Biochemist: The target is DUF7793 domain-containing protein from Saprospira, and the sequence shown may be just one domain of it.

Target sequence: MQAKNYQKERIELASCTIYWSYNSAILEQVIHEHYTVQIEDAKEIDQTIARMAVARGQAVYHLADIRQIKGGTVEARRKFSADFPSCVRAVALLVSGAVSRLLGNFLIQLSHADIPIQLFVDREEAIDWLLEQKSKQQ

Starting binder, 88 residues: MLSEEEIKEKFKELFKDFRKVFEGFDEEEDDIDVFAFILEEFEEGRLEKLKELFKKHGLEEYFEIIKENYDAISFIVGFAKELKKKKK

Backbone model:
Amino acid sequence: MQAKNYQKERIELASCTIYWSYNSAILEQVIHEHYTVQIEDAKEIDQTIARMAVARGQAVYHLADIRQIKGGTVEARRKFSADFPSCVRAVALLVSGAVSRLLGNFLIQLSHADIPIQLFVDREEAIDWLLEQKSKQQ
Amino acid sequence: MLSEEEIKEKFKELFKDFRKVFEGFDEEEDDIDVFAFILEEFEEGRLEKLKELFKKHGLEEYFEIIKENYDAISFIVGFAKELKKKKK
């Protein structure tokens, strides 16, 4: 019953896969192709992220890959935000190229969020941006 | 080719018009709440009047983007709206 931390930090859920990457610098979440996020999924995801952060004793720099998402119900979106883990220090939302970067970032600016949140269409840019956020906060 | 500032300005004017047209709208709601109501019009399929509103403000491209990417944009808006509430 001897656990290896990096291998046990990969979690497969009905809605997504969540895992640490880049030497545990980034917590990646990939929403499964054509999946519609339900209220129960949103709760499970928040709980899983918080548990993974506690297990490592570290902050979360979150890459949320929603390029393949079919959607999320209104209730799921509202519930996802209710238990937003305080351990999350930055969020990169990876969206398909059809979503306008300018529109998405405008909408995020309306939130006046306390942490850095930004949309990307390019995975490598999202990763680089998250690593930069981690560097600034150390 | 719209700049980030031009997009902000155009959506501000669109929000003003939406508030006038949408009779049941609560005056204390801010811009993110107004956008959330606009998304309800997309979900309900009441698109004719909404498309004309976007065209009036030079935002027809964004009407099409929202329509074709409703689920991702709804997620973003819902997330942003809840983050804003937590600051209060």
């Amino acid at each position: 019953m001897q656990a290896k931390n990096y291998q046990k930090e990969r979690i497969e859920l009905a809605s997504c896969t969540i895992y640490w990457s880049y030497n545990s610098a980034i917590l990646e979440q990939v929403i499964h192709e054509h999946y519609t996020v339900q209220i129960e999924d949103a709760k499970e995801i928040d709980q899983t992220i918080a548990r993974m952060a506690v297990a490592r004793g570290q902050a979360v720099y979150h890459l949320a890959d929603i390029r393949q998402i079919k959607g999320g119900t209104v209730e799921a979106r509202r519930k996802f935000s209710a238990d937003f883990p305080s351990c999350v220090r930055a969020v990169a939302l990876l969206v398909s190229g059809a979503v306008s970067r300018l529109l998405g970032n405008f909408l995020i600016q309306l939130s006046h969020a306390d942490i850095p949140i930004q949309l990307f269409v390019d995975r490598e840019e999202a990763i680089d941006w998250l690593l930069e956020q981690k560097s600034k906060q150390q | 080719m719209l700049s980030e500032e031009e997009i902000k300005e155009k959506f501000k004017e669109l929000f003003k018009d939406f508030r006038k047209v949408f009779e049941g709208f609560d005056e204390e709601e801010d811009d993110i709440d107004v956008f959330a109501f606009i998304l309800e019009e997309f979900e309900e399929g009441r698109l004719e009047k909404l498309k004309e509103l976007f065209k009036k403000h030079g935002l027809e491209e964004y009407f099409e983007i929202i329509k074709e990417n409703y689920d991702a944009i709804s997620f973003i808006v819902g997330f942003a709206k809840e983050l804003k509430k937590k600051k209060k």

Nothing here was measured in a lab: the structures are computed, and each effect is called from a structure prediction model's own score for the interface. The first design changes one residue in helix 1 of the binder, F15→W. What does it do?

Structural biologist: Predicted affinity stays about the same, so the starting binder remains the running best. F15 lies against the target's F106, and W15 does too. One large aromatic replaces another, which probably explains the small effect. The modelled pose does shift, though: the binder's E4 loses its H-bond to the target's Q109, while F35 gains contact with L102 and F106.

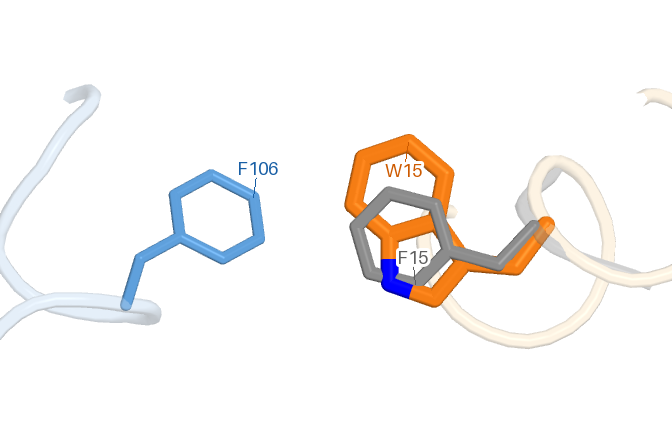
Close-up of F15→W, with the old binder laid onto the new pose: the old side chain is gray, the new one orange, and the target's F106 blue. Here and below, any dashes link polar atoms that lie close in one sampled model; the discussion ignores those that don't recur across predictions.

Biochemist: The next design makes three substitutions in helix 4 of the starting binder: A80→Q, L83→K and K86→V.

Structural biologist: Together they are predicted to weaken binding. L83 sits among the target's F84, A113 and I117, and K83 keeps no steady contact there. Q80 only brushes Q109 and L110, where A80 rested on I108, and V86 loses the light touch K86 had on D83 and F84. A likely reason is that a charged lysine suits a greasy pocket poorly, but the three changes can't be separated. The running best is unchanged.

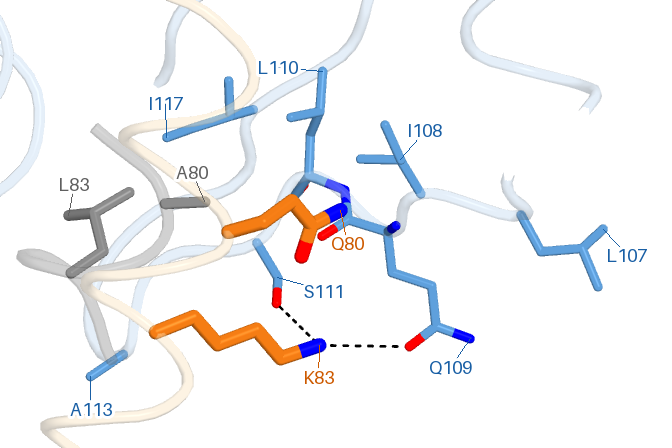
Close-up of A80→Q and L83→K, with the target's L107, I108, Q109, L110, S111, A113 and I117 drawn.

Biochemist: Now a pair, one substitution near each end of the binder: E4→L in helix 1 and L83→I in helix 4.

Structural biologist: The modelled interface improves by a large margin, and both substitutions carry forward in a new running best. E4 made an H-bond to the target's Q109. L4 gives that up and lies against L102 and F106 instead. I83 keeps the contacts L83 had with F84, A113 and I117, and adds S111. My inference is that a greasy side chain at 4 suits its greasy neighbours better than a charged one, though the pair was only tested together.

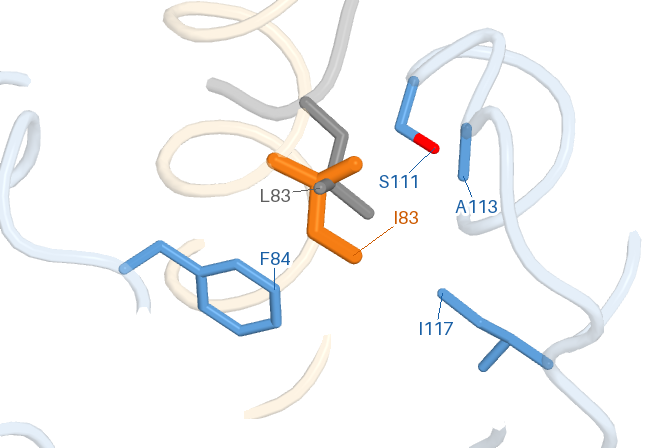
Close-up of L83→I, with the target's F84, S111, A113 and I117 drawn.

Biochemist: On that running best, a single substitution in helix 4: G78→E.

Structural biologist: It is predicted to impair binding, so G78 stays. G78 has no steady contact with the target, whereas E78 reaches the target's R78. Those charges are opposite, so repulsion is not the problem. Elsewhere, F15 loses L110, F79 loses V91, and D71 loses its H-bond to the backbone of G71. Perhaps the added bulk disturbs the neighbouring contacts, and one new charged contact does not make up for them.

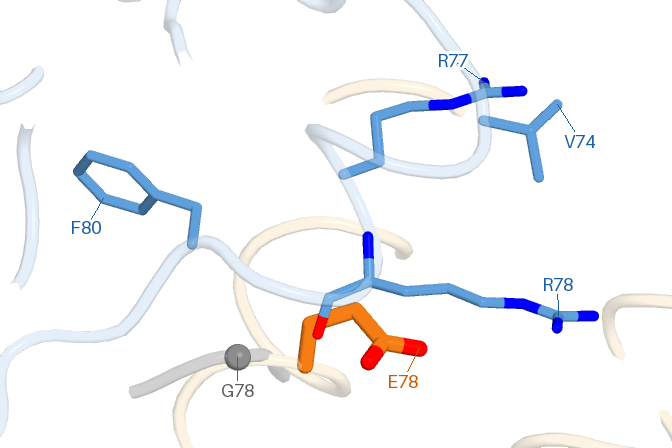
Close-up of G78→E, with the target's V74, R77, R78 and F80 drawn.

Biochemist: Next come two conservative swaps in helix 4, V77→I and I83→L. The second restores the starting residue.

Structural biologist: Predicted affinity decreases, and the running best keeps V77 and I83. At the two positions themselves little changes: I77 still meets the target's L107, and L83 still touches F84, S111, A113 and I117. The losses are elsewhere, at D31 with L110, I76 with L107, and D71 with the backbone of G71. The contacts don't show why such mild swaps would cost these, or which of the two is responsible.

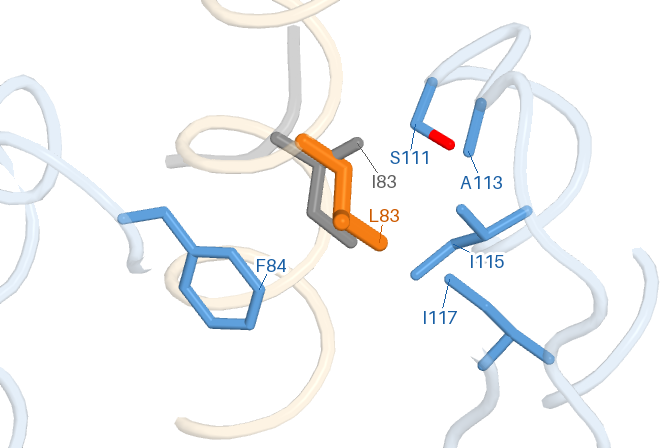
Close-up of I83→L, with the target's F84, S111, A113, I115 and I117 drawn.

Biochemist: Two aromatics in helix 4 now become small or polar: Y62→S and F75→N.

Structural biologist: The pair is predicted to bind much more weakly, and neither substitution is kept. F75 fills a greasy patch made by the target's V37, I66 and I69. N75 leaves it and sits by R77. Y62 rests on L103, while S62 only grazes L102. The pose moves too, and L4 and I7 lose L102. The probable cause is the loss of two large aromatic surfaces, though their shares can't be told apart.

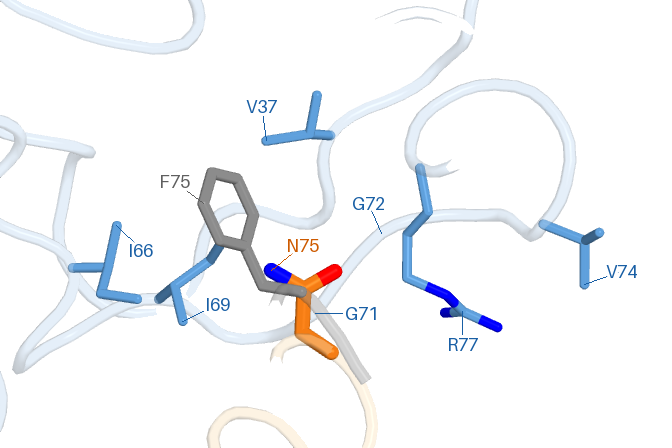
Close-up of F75→N, with the target's V37, I66, I69, G71, G72, V74 and R77 drawn.

Biochemist: What about three substitutions at charged positions: E41→L in helix 2, with K81→R and K85→E in helix 4?

Structural biologist: This design is predicted to weaken binding, and the running best stands. None of the three has a steady contact afterwards. E41 had none to begin with, and K81 and K85 had only slight ones, with A76 and R77 and with S81. F15 also loses L110, and F79 loses V91. E82 of the binder is no longer close to the target's D46, a like charge, which ought to help if anything. The contacts leave the result largely unexplained.

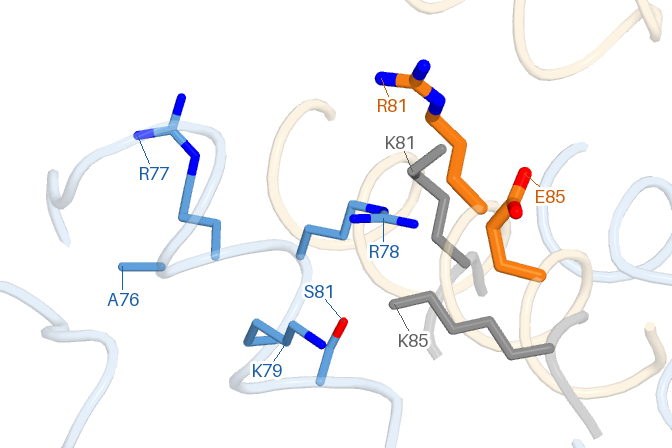
Close-up of K81→R and K85→E, with the target's A76, R77, R78, K79 and S81 drawn.

Biochemist: Then a lone charge reversal in helix 2, E40→K.

Structural biologist: Predicted affinity decreases again, and E40 is retained. Neither E40 nor K40 has a steady contact with the target. Away from the site, E82 swaps the target's F84 for A82, K86 gains D83 and I76 gains L119. That is no clear loss, so the contacts don't account for the drop.

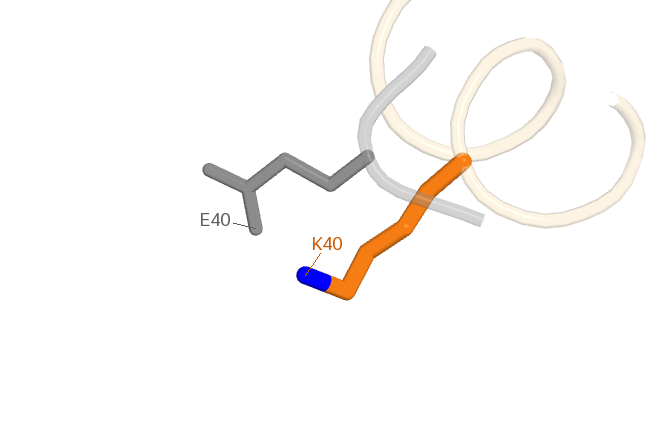
Close-up of E40→K, where no target residue is close enough to be drawn.

Biochemist: Back to position 4 in helix 1: L4→V, together with K87→M near the end of helix 4.

Structural biologist: The modelled interface deteriorates sharply, and both substitutions are dropped. L4 lies against the target's L102 and F106, but V4 only skims L102 and Q109. Valine is shorter, so it probably can't fill the same space. K87 sits on H112, and M87 turns up beside D114 instead. Since the two came together, the blame can't be placed on V4 alone.

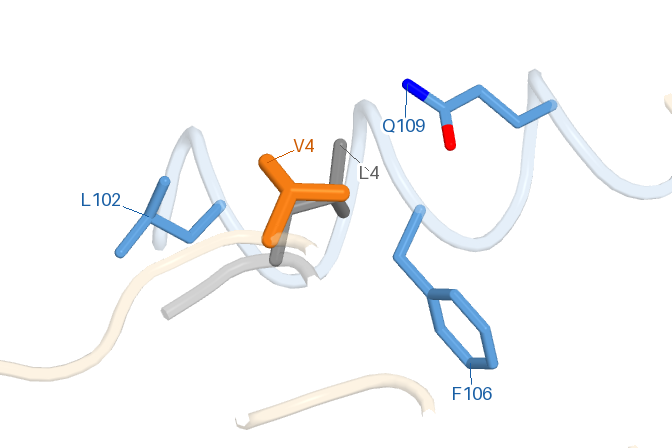
Close-up of L4→V, with the target's L102, F106 and Q109 drawn.

Biochemist: The next design puts a histidine into helix 1, F11→H, and trims a side chain in helix 4, I73→V.

Structural biologist: It is predicted to bind far more weakly, so F11 and I73 remain. F11 covers the target's L103 and F106. H11 instead makes an H-bond to the backbone of R101 and sits by G104. V73 still meets L103, and also V99 and L102, so the helix 4 site looks well occupied. The pose shifts, and L4 and I7 lose their contacts with L102. I'd infer that one polar contact is a poor trade for the greasy cover F11 gave, but the design doesn't isolate it.

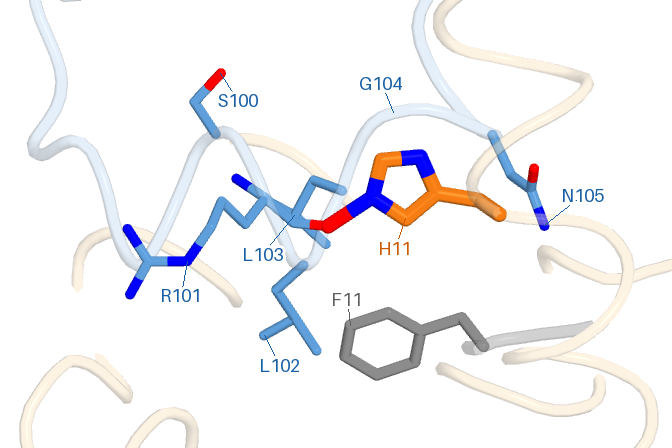
Close-up of F11→H, with the old binder laid onto the new pose and the target's S100, R101, L102, L103, G104 and N105 drawn.

Biochemist: Three at once: L4→I and F15→V in helix 1, and D71→T in helix 4.

Structural biologist: Predicted affinity falls a long way, and the running best is unchanged. I4 loses the target's L102 and F106 and merely grazes R101 and N105. V15 has no steady contact, where F15 met F106 and L110. D71 makes H-bonds to the backbone of G71 and G72 and lies by K70, an opposite charge; T71 keeps a single H-bond, to the backbone of K70. Most likely helix 1 has lost too much greasy surface, but any of the three could contribute.

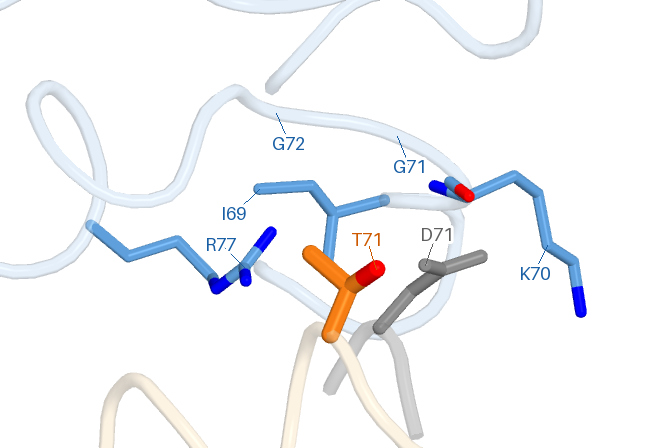
Close-up of D71→T, with the target's I69, K70, G71, G72 and R77 drawn.

Biochemist: Now leucine at three places: F15→L in helix 1, and I65→L and F75→L in helix 4.

Structural biologist: The set is predicted to impair binding severely, and none of it is kept. L15 has no steady contact, having lost the target's F106 and L110. L75 holds on to I66 but not V37 or I69, and L65 has only a loose touch on A98 and S100. Leucine is greasy but smaller than phenylalanine, so lost reach at 15 and 75 is a fair guess. The separate effects remain unknown.

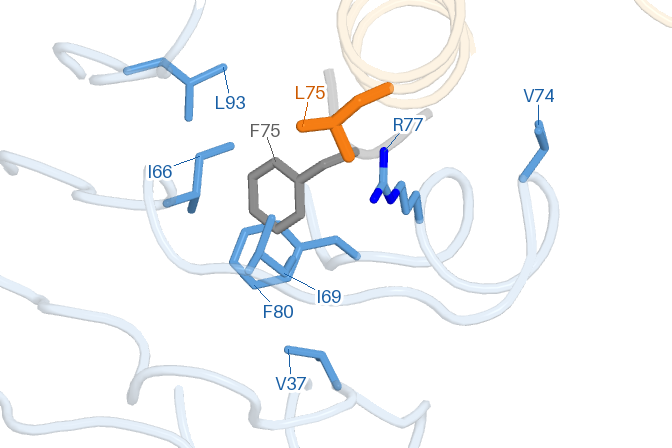
Close-up of F75→L, with the target's V37, I66, I69, V74, R77, F80 and L93 drawn.

Biochemist: Position 71 comes up again with D71→Y, alongside K84→N and K85→I, all in helix 4.

Structural biologist: This one is predicted to bind more weakly, and D71 stays. Y71 still lies on the target's K70 and G71, but the H-bonds D71 made to the backbone of G71 and G72 are gone. N84 gains a contact with S111, and I85 has none that is steady. Losing the aspartate's charge and H-bonds is a plausible cause, with the other two changes clouding the picture.

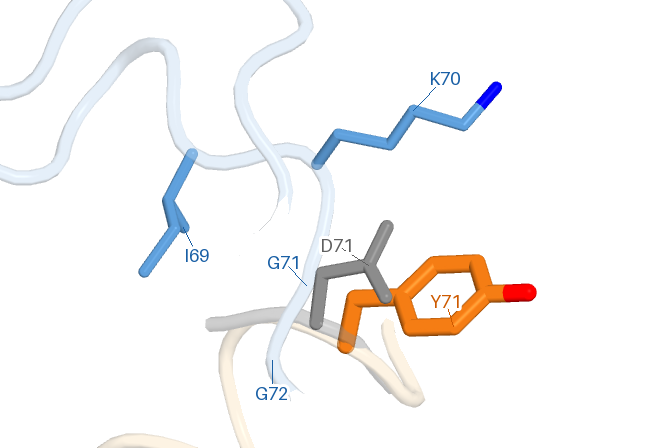
Close-up of D71→Y, with the target's I69, K70, G71 and G72 drawn.

Biochemist: Three swaps among greasy residues follow: I32→L in helix 2, and I65→V and A72→V in helix 4.

Structural biologist: Predicted affinity increases, and all three join the running best. L32 keeps the contact I32 had with the target's L110. V65 touches S100 and L103 only lightly, where I65 sat firmly on S100. V72 lies against I69, which A72 just grazed. The extra greasy surface at 72 may help, but nothing here separates the three.

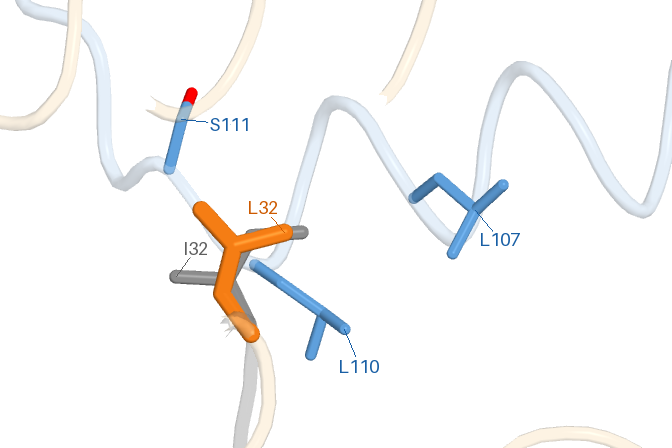
Close-up of I32→L, with the target's L107, L110 and S111 drawn.

Biochemist: Position 65 is then changed alone, V65→A.

Structural biologist: It is predicted to improve binding further, and A65 enters the running best. This time the credit is clear, because nothing else changed. V65 had only light contact with S100 and L103, while A65 rests on the target's V99. E61 also reaches V99, and V72 and I76 both gain I66. Some contacts go, including F75 with V37. A smaller side chain probably lets this stretch of helix settle better against the target.

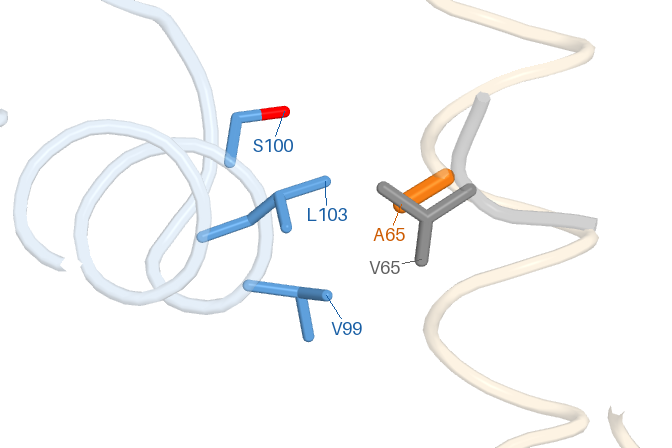
Close-up of V65→A, with the target's V99, S100 and L103 drawn.

Biochemist: Next, bulk in helix 4: A80→W, K85→V and K86→F.

Structural biologist: The modelled interface deteriorates greatly, and the running best holds. W80 actually gains contacts, with the target's L93, I108, S111 and I117. F86 touches S81, A82, D83 and F84, but the H-bond K86 made to the backbone of F84 is lost. Meanwhile the pose shifts, and L4 and I7 lose L102 while K8 loses F106. I suspect the tryptophan is too large for a site that held an alanine, though the trio was tested as one.

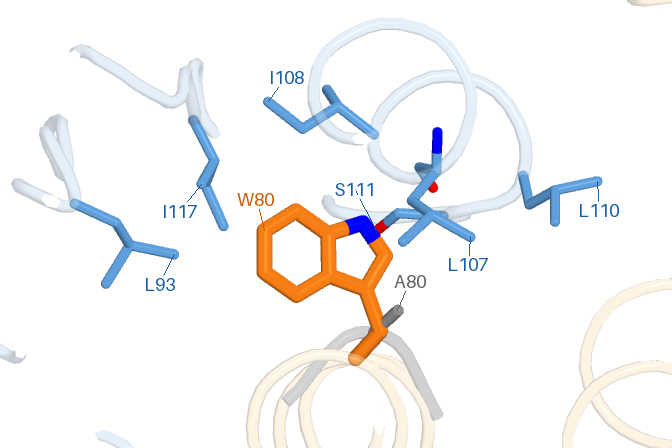
Close-up of A80→W, with the target's L93, L107, I108, L110, S111 and I117 drawn.

Biochemist: Another pair in helix 4: S74→Y and A80→D.

Structural biologist: This is predicted to weaken binding drastically. The model no longer settles on a trustworthy placement of the binder, so no new contacts can be read. What is at stake is visible in the running best, which stays: S74 makes H-bonds to the backbone of the target's G72 and T73, and A80 lies close to L107, I108 and S111. Tyrosine's bulk at 74, or a charge beside greasy residues at 80, could each be to blame.

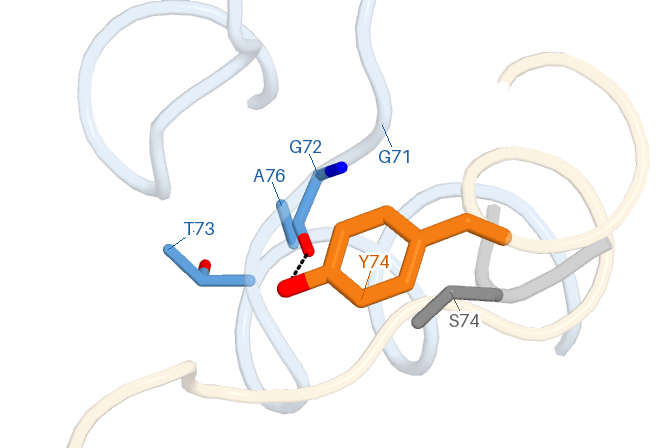
Close-up of S74→Y, with the target's G71, G72, T73 and A76 drawn.

Biochemist: And L2→D in the loop before helix 1, with A80→L and I83→L in helix 4?

Structural biologist: Predicted affinity decreases, and none of the three is adopted. D2 loses the light touch L2 had on the target's L102. L80 makes fuller contact with L107, I108 and S111, and L83 trades S111 for F84. Yet I76 loses G104 and L107, and E61 loses V99. Added bulk at 80 may push neighbours away, but the design doesn't prove it.

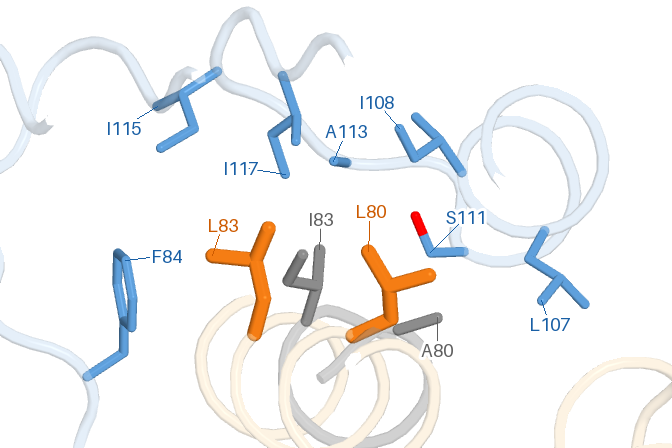
Close-up of A80→L and I83→L, with the target's F84, L107, I108, S111, A113, I115 and I117 drawn.

Biochemist: Which design finishes best, then?

Structural biologist: The one carrying E4→L, I32→L, I65→A, A72→V and L83→I. It is predicted to bind far more tightly than the starting binder, and the model is confident of its interface.

Final binder: MLSLEEIKEKFKELFKDFRKVFEGFDEEEDDLDVFAFILEEFEEGRLEKLKELFKKHGLEEYFEAIKENYDVISFIVGFAKEIKKKKK

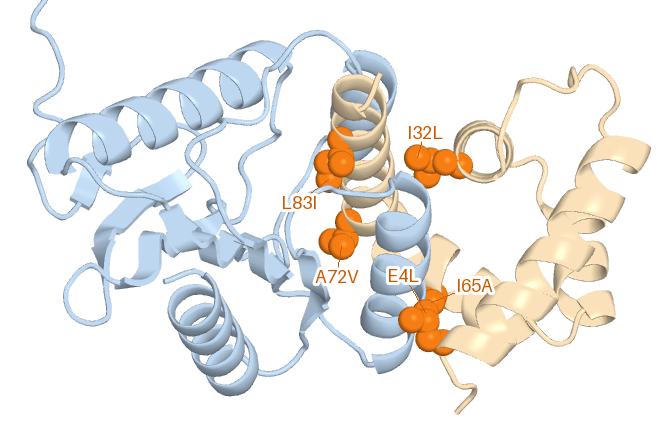
The whole final complex, with the target pale blue, the binder pale orange, and the side chains that differ from the start shown as orange spheres.

Biochemist: So what does this target want from a binder?

Structural biologist: The predictions favor a broad greasy face with a few well-placed polar contacts. In helix 1, L4, I7, F11 and F15 cover the target's L102, L103 and F106. Position 4 favors leucine: the designs with valine or isoleucine there fared much worse, though always with other changes. Position 15 accepts tryptophan as well as phenylalanine, while the designs with valine or leucine did badly. In helix 2, L32 and F35 meet L107 and L110.

In helix 4, F75 should stay a large aromatic against I66 and I69, and F79 fills the space around F84, V91 and I117. Position 65 wants to be small, the lesson best isolated here. Position 80 also seems to favor alanine, since designs with Q, W, D or L all lost ground, and isoleucine looks preferable to leucine at 83. Both of those readings come from combined changes.

For polar contacts, keep D71 by K70 and the backbone of G71, S74 at the backbone of G72 and T73, and K86 and K87 at the backbone of F84 and H112. Avoid charge in the greasy pockets, bulk at 65 or 80, and a glutamate at 78. Be wary even away from the interface: E40→K is predicted to cost affinity for reasons the contacts don't reveal.